# Changes to a nanobody against ribosome-binding factor A

Target, ribosome-binding factor A from *Clostridium novyi*: MARYRLGRINEEVKKEISNIIRDDIHDPRLTGMVSVTRVEVTNDLRYAKVFISIFGSDESKTETLEALKSSAGFIRREVGHRVKLRYTPEILLELDESIEHGMHINDLLSNLKEKKRNDNR

Starting nanobody, numbered sequentially along the chain: EVQLVESGGGLVQPGGSLRLSCAASGFTVDDYTMGWFRQAPGQEREFVALIKPDSDTTDYSDSAKGRFTISRDNAKNTVYLQMNSLKPEDTGVYFCAAQLPRGRGRGLPDELYWGQGTQVTVSS

Backbone model:
Amino acid sequence: MARYRLGRINEEVKKEISNIIRDDIHDPRLTGMVSVTRVEVTNDLRYAKVFISIFGSDESKTETLEALKSSAGFIRREVGHRVKLRYTPEILLELDESIEHGMHINDLLSNLKEKKRNDNR
Amino acid sequence: EVQLVESGGGLVQPGGSLRLSCAASGFTVDDYTMGWFRQAPGQEREFVALIKPDSDTTDYSDSAKGRFTISRDNAKNTVYLQMNSLKPEDTGVYFCAAQLPRGRGRGLPDELYWGQGTQVTVSS
Repeated sequence: MARYRLGRINEEVKKEISNIIRDDIHDPRLTGMVSVTRVEVTNDLRYAKVFISIFGSDESKTETLEALKSSAGFIRREVGHRVKLRYTPEILLELDESIEHGMHINDLLSNLKEKKRNDNR
Repeated sequence: EVQLVESGGGLVQPGGSLRLSCAASGFTVDDYTMGWFRQAPGQEREFVALIKPDSDTTDYSDSAKGRFTISRDNAKNTVYLQMNSLKPEDTGVYFCAAQLPRGRGRGLPDELYWGQGTQVTVSS
């Protein structure tokens, strides 16, 4: 019952986030191809973990991830308008790891962390 | 129904050229991000090139830069991959992909839409 309802929420949020990324994010850094593979909304509706795969050059993957992270507030607002939840969850983006390419994905995430840390200095 | 049909593959000598075509139906290629990927036996499918809607913005893998060109012809609803200076390492099955809205055609949730592939073999 609660699990069934949460499963429907996950799928509805996934659908709407996929469409928002495709149609409504106009950031010029969104240069790669994006697939939303899974969404996990917490039971208290405070967070939505959004798992993504990004295809492109290493530069495009980095730019795309930056664009999506910068757009998290916009994505959250649009989800709130489209999904009609009692509480609109905060969007947490995570890269979906591939077994064969796990090292490359982890390197990309590490580079983004170092870039953000340096920018905040 | 969404359909992507690749053609133009074949056997070619190193240094040769091929032009791959991806004929699309069920959507307009100008409206969506389109891409080319390739897969050698026993390998993961790897990115080759993409083209963004409306902007003609393109992106290439390191191995494709300077040798391959993605383009589209909106009148024919077709995406091309012009491949020059081919090397044995370019051998594989080449797939066209489309980033379409969820719920169109055969798509699994969150997957790109794929064609069936066309074989490219670069061998002396």

All structures and outcomes here were computed predictions, untested by experiment.

## Candidate 1: G35→E and D110→I

With G35→E in CDR1 and D110→I in CDR3, the binder was far less likely to bind, by the model, than the starting design, which served as the reference. G35 had grazed target M33, and D110 had formed a salt bridge with target K14. No reliable pose emerged, so either a charge beside methionine or the missing salt bridge could have been responsible.

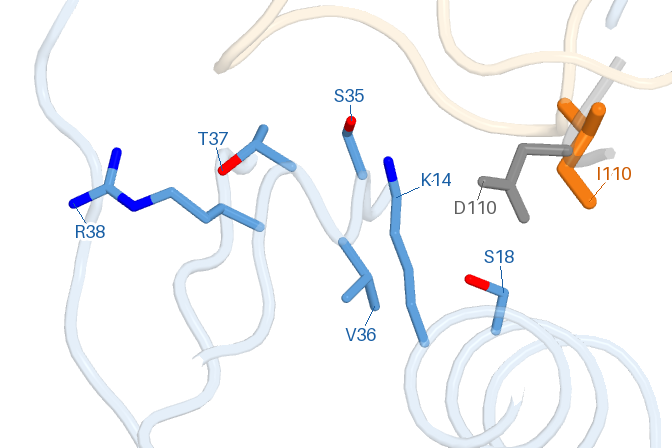
D110→I is shown with the old side chain in gray, the new one in orange, and target residues including K14 and S35 in blue. Dashes in these pictures mark polar contacts in a single prediction; some don't hold up in repeat predictions, and the text doesn't count them.

## Candidate 2: L50→Q and K52→T

The CDR2 changes L50→Q and K52→T were predicted to be strongly deleterious. In the reference, L50 lay against target G32, while K52 rested on target T31 and hydrogen-bonded to the backbone of L30 and G32 in the same loop. The candidate could not be placed with confidence, but threonine was probably too short to make those bonds.

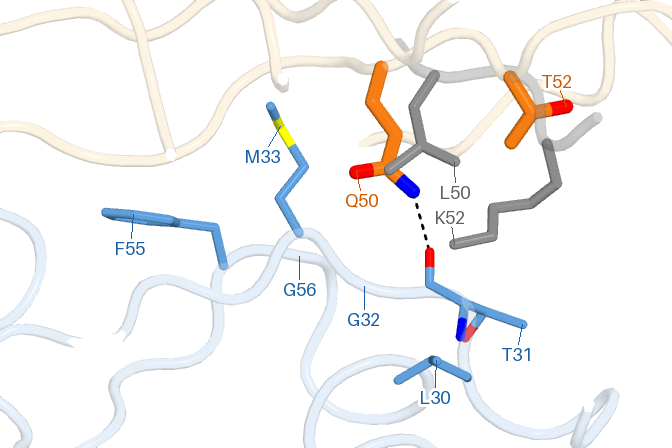
L50→Q and K52→T are shown with target L30, T31, G32 and M33.

## Candidate 3: T33→V and D110→E

Pairing T33→V in CDR1 with D110→E in CDR3 made binding less likely, by the model. Valine still touched target M33, and glutamate kept the salt bridge to target K14. However, the pose shifted and binder K52 lost its bond to target G32, suggesting that even conservative changes could disturb contacts elsewhere.

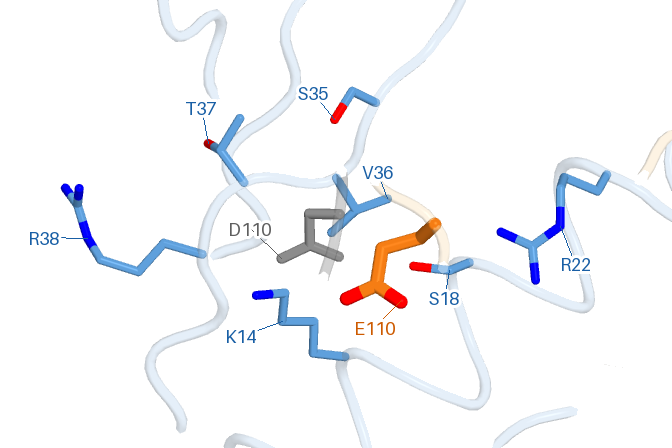
D110→E is shown with target K14, S35, V36 and T37.

## Candidate 4: K52→L

K52→L in CDR2 was predicted to be deleterious. Leucine stayed against target T31, but its hydrocarbon side chain could not bond to the loop backbone, a likely reason for the decline. The binder also moved: its Y32 and P101 left target R22, while its L100 backbone gained a hydrogen bond to that residue.

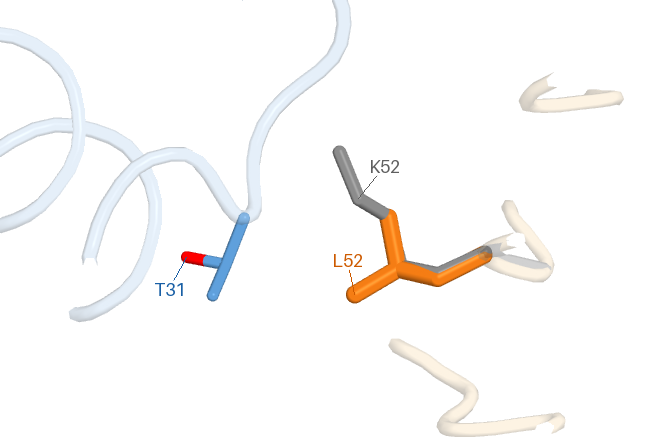
K52→L is shown with target T31, the old binder overlaid on the new pose.

## Candidate 5: T33→P

T33→P in CDR1 left the nanobody less likely to bind, by the model. Proline preserved the contact with target M33, and binder L50 gained one, but binder F37 and L112 lost theirs. Binder K52 also lost its bond to target G32. Proline's constrained backbone may have distorted the surrounding packing.

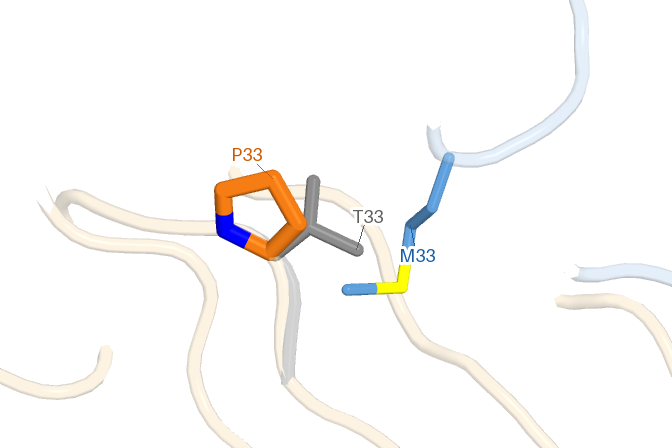
T33→P is shown with target M33, the old binder overlaid on the new pose.

## Candidate 6: P101→G

P101→G in CDR3 was predicted to be beneficial, and this candidate became the reference. Proline had leaned on R22 in a target helix, whereas glycine only brushed target S18, N19 and R22. Next door, the backbone of binder L100 gained a hydrogen bond to R22. Removing the ring plausibly freed the loop to bring its main chain toward the arginine.

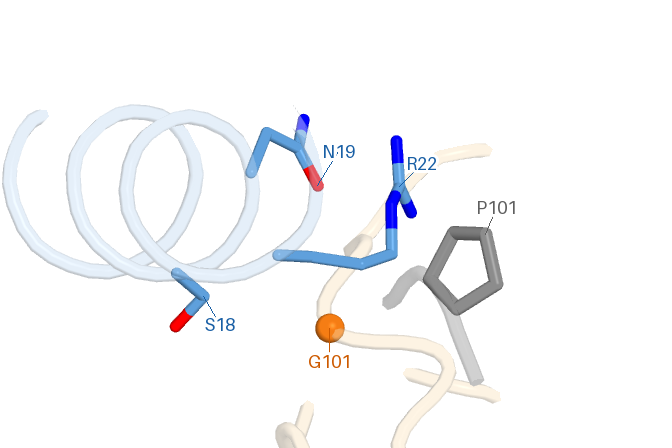
P101→G is shown with target S18, N19 and R22.

## Candidate 7: P109→V

By the model, P109→V in CDR3 made binding much less likely. Proline had only skimmed target K14, and valine found no consistent partner. Binder D62 also came near the like-charged target D58. These contacts hardly explained so large a drop; proline may have been holding the loop in shape.

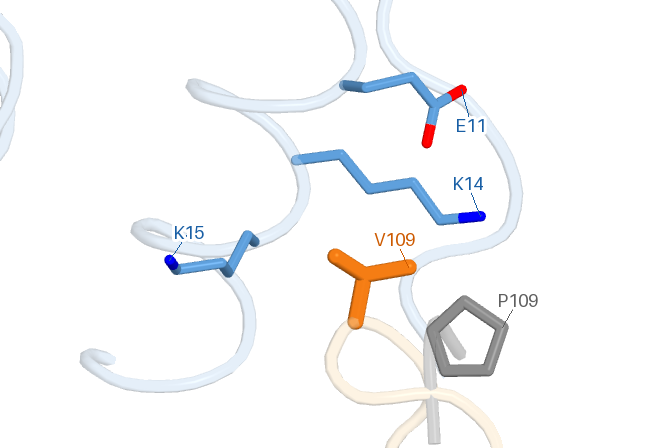
P109→V is shown with target E11, K14 and K15.

## Candidate 8: G35→L and E111→N

Together, G35→L in CDR1 and E111→N in CDR3 were predicted to be deleterious. Leucine made fuller contact with target M33 than glycine had, while asparagine loosened the contact with target S35.

In the altered pose, binder Y32, F37 and L50 lost their packing on target R22, M33 and G32, respectively. Binder K52 gained a bond to the target T31 backbone, and binder D62 approached target D58. Leucine may have crowded the interface, although its effect was not isolated.

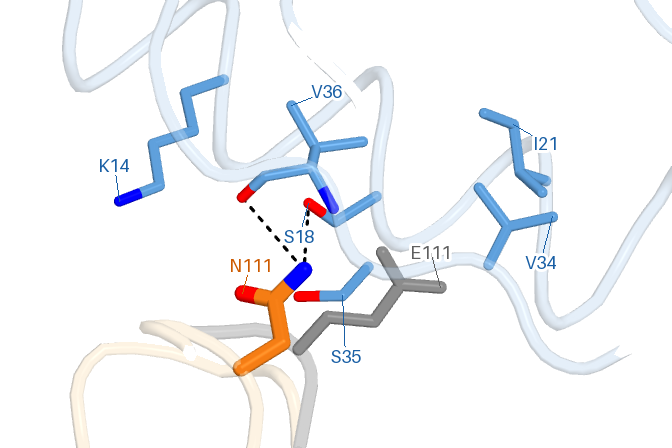
E111→N is shown with target S18, V34, S35 and V36.

## Candidate 9: D110→M and L112→D

The candidate carrying D110→M and L112→D in CDR3 was far less likely to bind, by the model. D110 had paired with target K14, and L112 had covered target M33, S35 and F55. No dependable pose was obtained. A carboxylate on that largely hydrophobic patch was a plausible cost, as was the loss of the salt bridge.

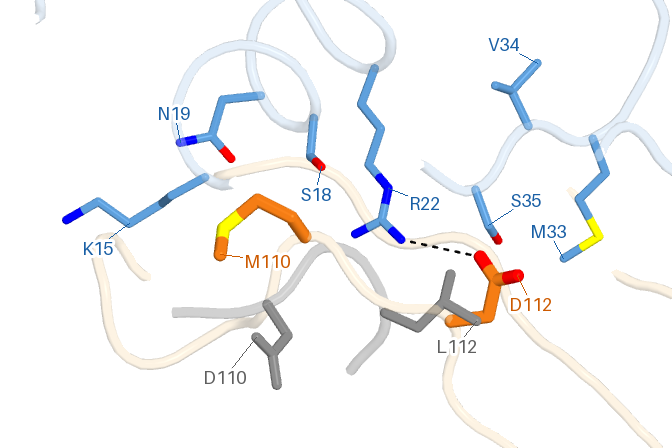
L112→D and D110→M are shown with target S18, R22, M33 and S35.

## Candidate 10: T57→R and E111→S

T57→R in CDR2 and E111→S in CDR3 made binding more likely, by the model, and both joined P101→G in the reference. T57 had lacked a stable partner, but the longer arginine hydrogen-bonded to the backbone of target P28. Serine exchanged glutamate's packing on target S35 for a bond to the target V36 backbone. Either new bond, or both, may have helped.

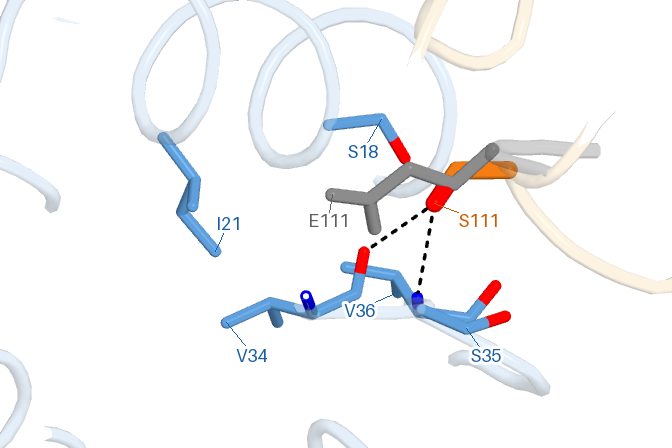
E111→S is shown with target V34, S35 and V36.

## Candidate 11: G101→E

G101→E in CDR3 was predicted to be neutral, so the reference kept glycine. In place of glycine's faint helix contacts, glutamate packed against target K15, but binder L100 lost its backbone bond to target R22. Gain and loss may have roughly cancelled.

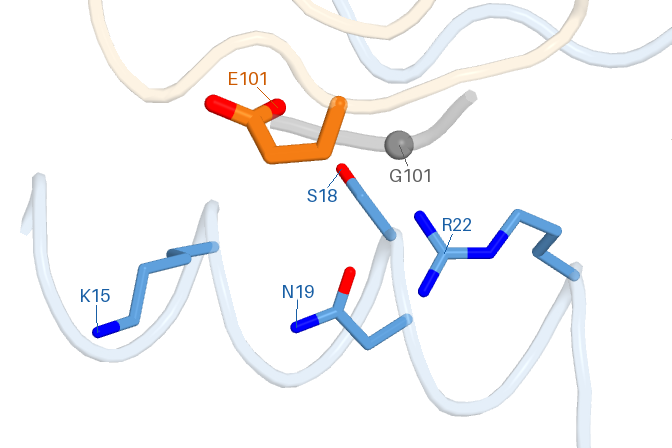
G101→E is shown with target K15, S18, N19 and R22.

## Candidate 12: Q99→I and R102→Q

The CDR3 pair Q99→I and R102→Q was predicted to be strongly deleterious. Q99 had packed against target M33 and V34 and hydrogen-bonded to the V34 backbone. Isoleucine offered only packing, on target M33 and S35, while residue 102 stayed against target K15.

As the pose changed, binder F47 left target F55, and binder K52 and R57 lost their bonds to target L30 and P28, respectively. Losing the Q99 amide was a likely cause, though the two changes were not separated.

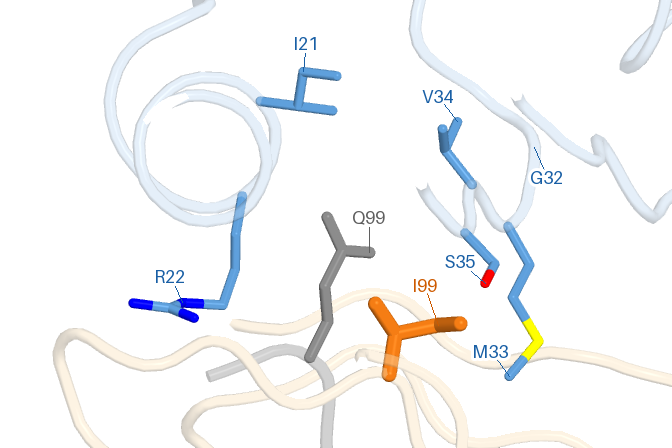
Q99→I is shown with target M33, V34 and S35.

## Candidate 13: S111→R

With S111→R in CDR3, the nanobody was less likely to bind, by the model. Serine's bond to the target V36 backbone gave way to a glancing contact with target S35, and the binder shifted. Arginine was probably too large to sit as close to the strand.

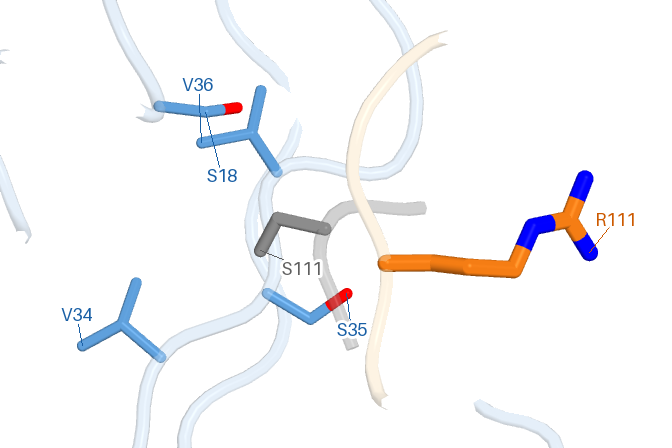
S111→R is shown with target S18, V34, S35 and V36.

## Candidate 14: K52→T

On its own, K52→T in CDR2 was predicted to be strongly deleterious. Threonine made neither of lysine's bonds to target L30 and G32 and scarcely reached target T31. The pose moved, and binder R57, L100 and S111 lost their respective bonds to target P28, R22 and V36. Lysine thus appeared to help position both CDR2 and CDR3.

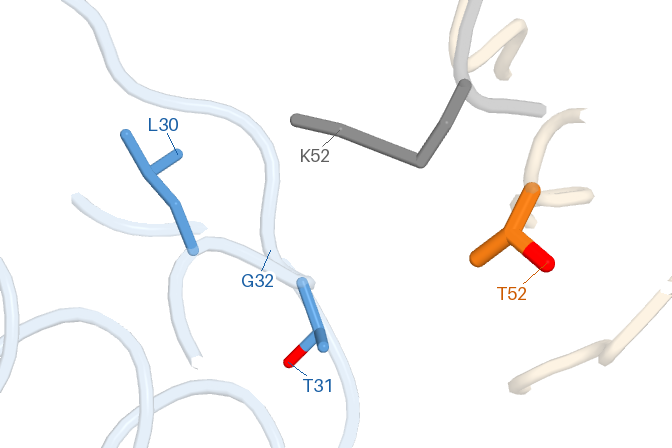
K52→T is shown with target L30, T31 and G32.

## Candidate 15: R102→G and D110→G

R102→G and D110→G in CDR3 were jointly predicted to be beneficial and were kept. In the reference, R102 lay against target K15, and D110 now rested on target T37 rather than pairing with K14. In the new pose, the G102 backbone hydrogen-bonded to target N19, and the G110 backbone bonded to target S35 and the main chain of V36. Binder S111 lost its own bond to V36. The glycines probably let the loop approach more closely, but their separate contributions remained unknown.

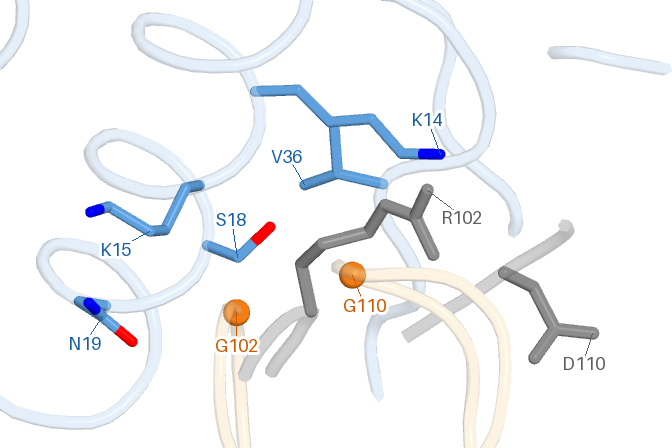
D110→G and R102→G are shown with target K14, K15, N19 and V36, the old binder overlaid on the new pose.

## The design with T57→R, P101→G, R102→G, D110→G and E111→S

Candidate 15 was the best overall and was far more likely to bind, by the model, than the starting nanobody. Its interface was predicted with confidence.

Final sequence: EVQLVESGGGLVQPGGSLRLSCAASGFTVDDYTMGWFRQAPGQEREFVALIKPDSDRTDYSDSAKGRFTISRDNAKNTVYLQMNSLKPEDTGVYFCAAQLGGGRGRGLPGSLYWGQGTQVTVSS

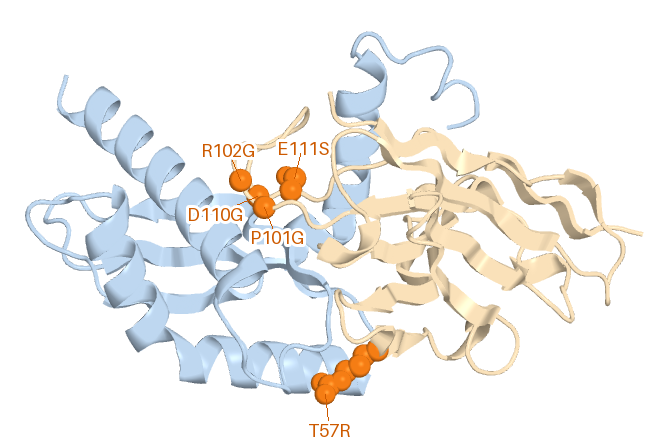
The final complex is shown with the target in pale blue, the binder in pale orange, and side chains that differ from the start as orange spheres.

## What the predictions favored for this target

The predictions favored polar side chains able to reach exposed target backbone. Binder K52 bonded to target L30 and G32, and neither leucine nor threonine could stand in for it. Binder Q99 bonded to target V34, and binder D59, which was never varied, bonded to target S57 and S60.

The patch formed by target M33 and F55 was covered by the binder's hydrophobic F37 and L112, with binder T33 also against M33. Further packing came from binder Y32 on target R22, F47 on target G56, L50 on target G32, and R45 and W114 on target M103.

In CDR3, the predictions favored small residues and main-chain hydrogen bonds: glycine at 101, glycines at 102 and 110 as a pair, and serine at 111 when introduced with R57 in CDR2. Proline depended on its position, doing worse than glycine at 101 but far better than valine at 109.

The predictions argued against replacing K52, and against proline at 33 or arginine at 111. Larger residues at 35, isoleucine at 99 and aspartate at 112 also looked worth avoiding, although that evidence came only from paired changes.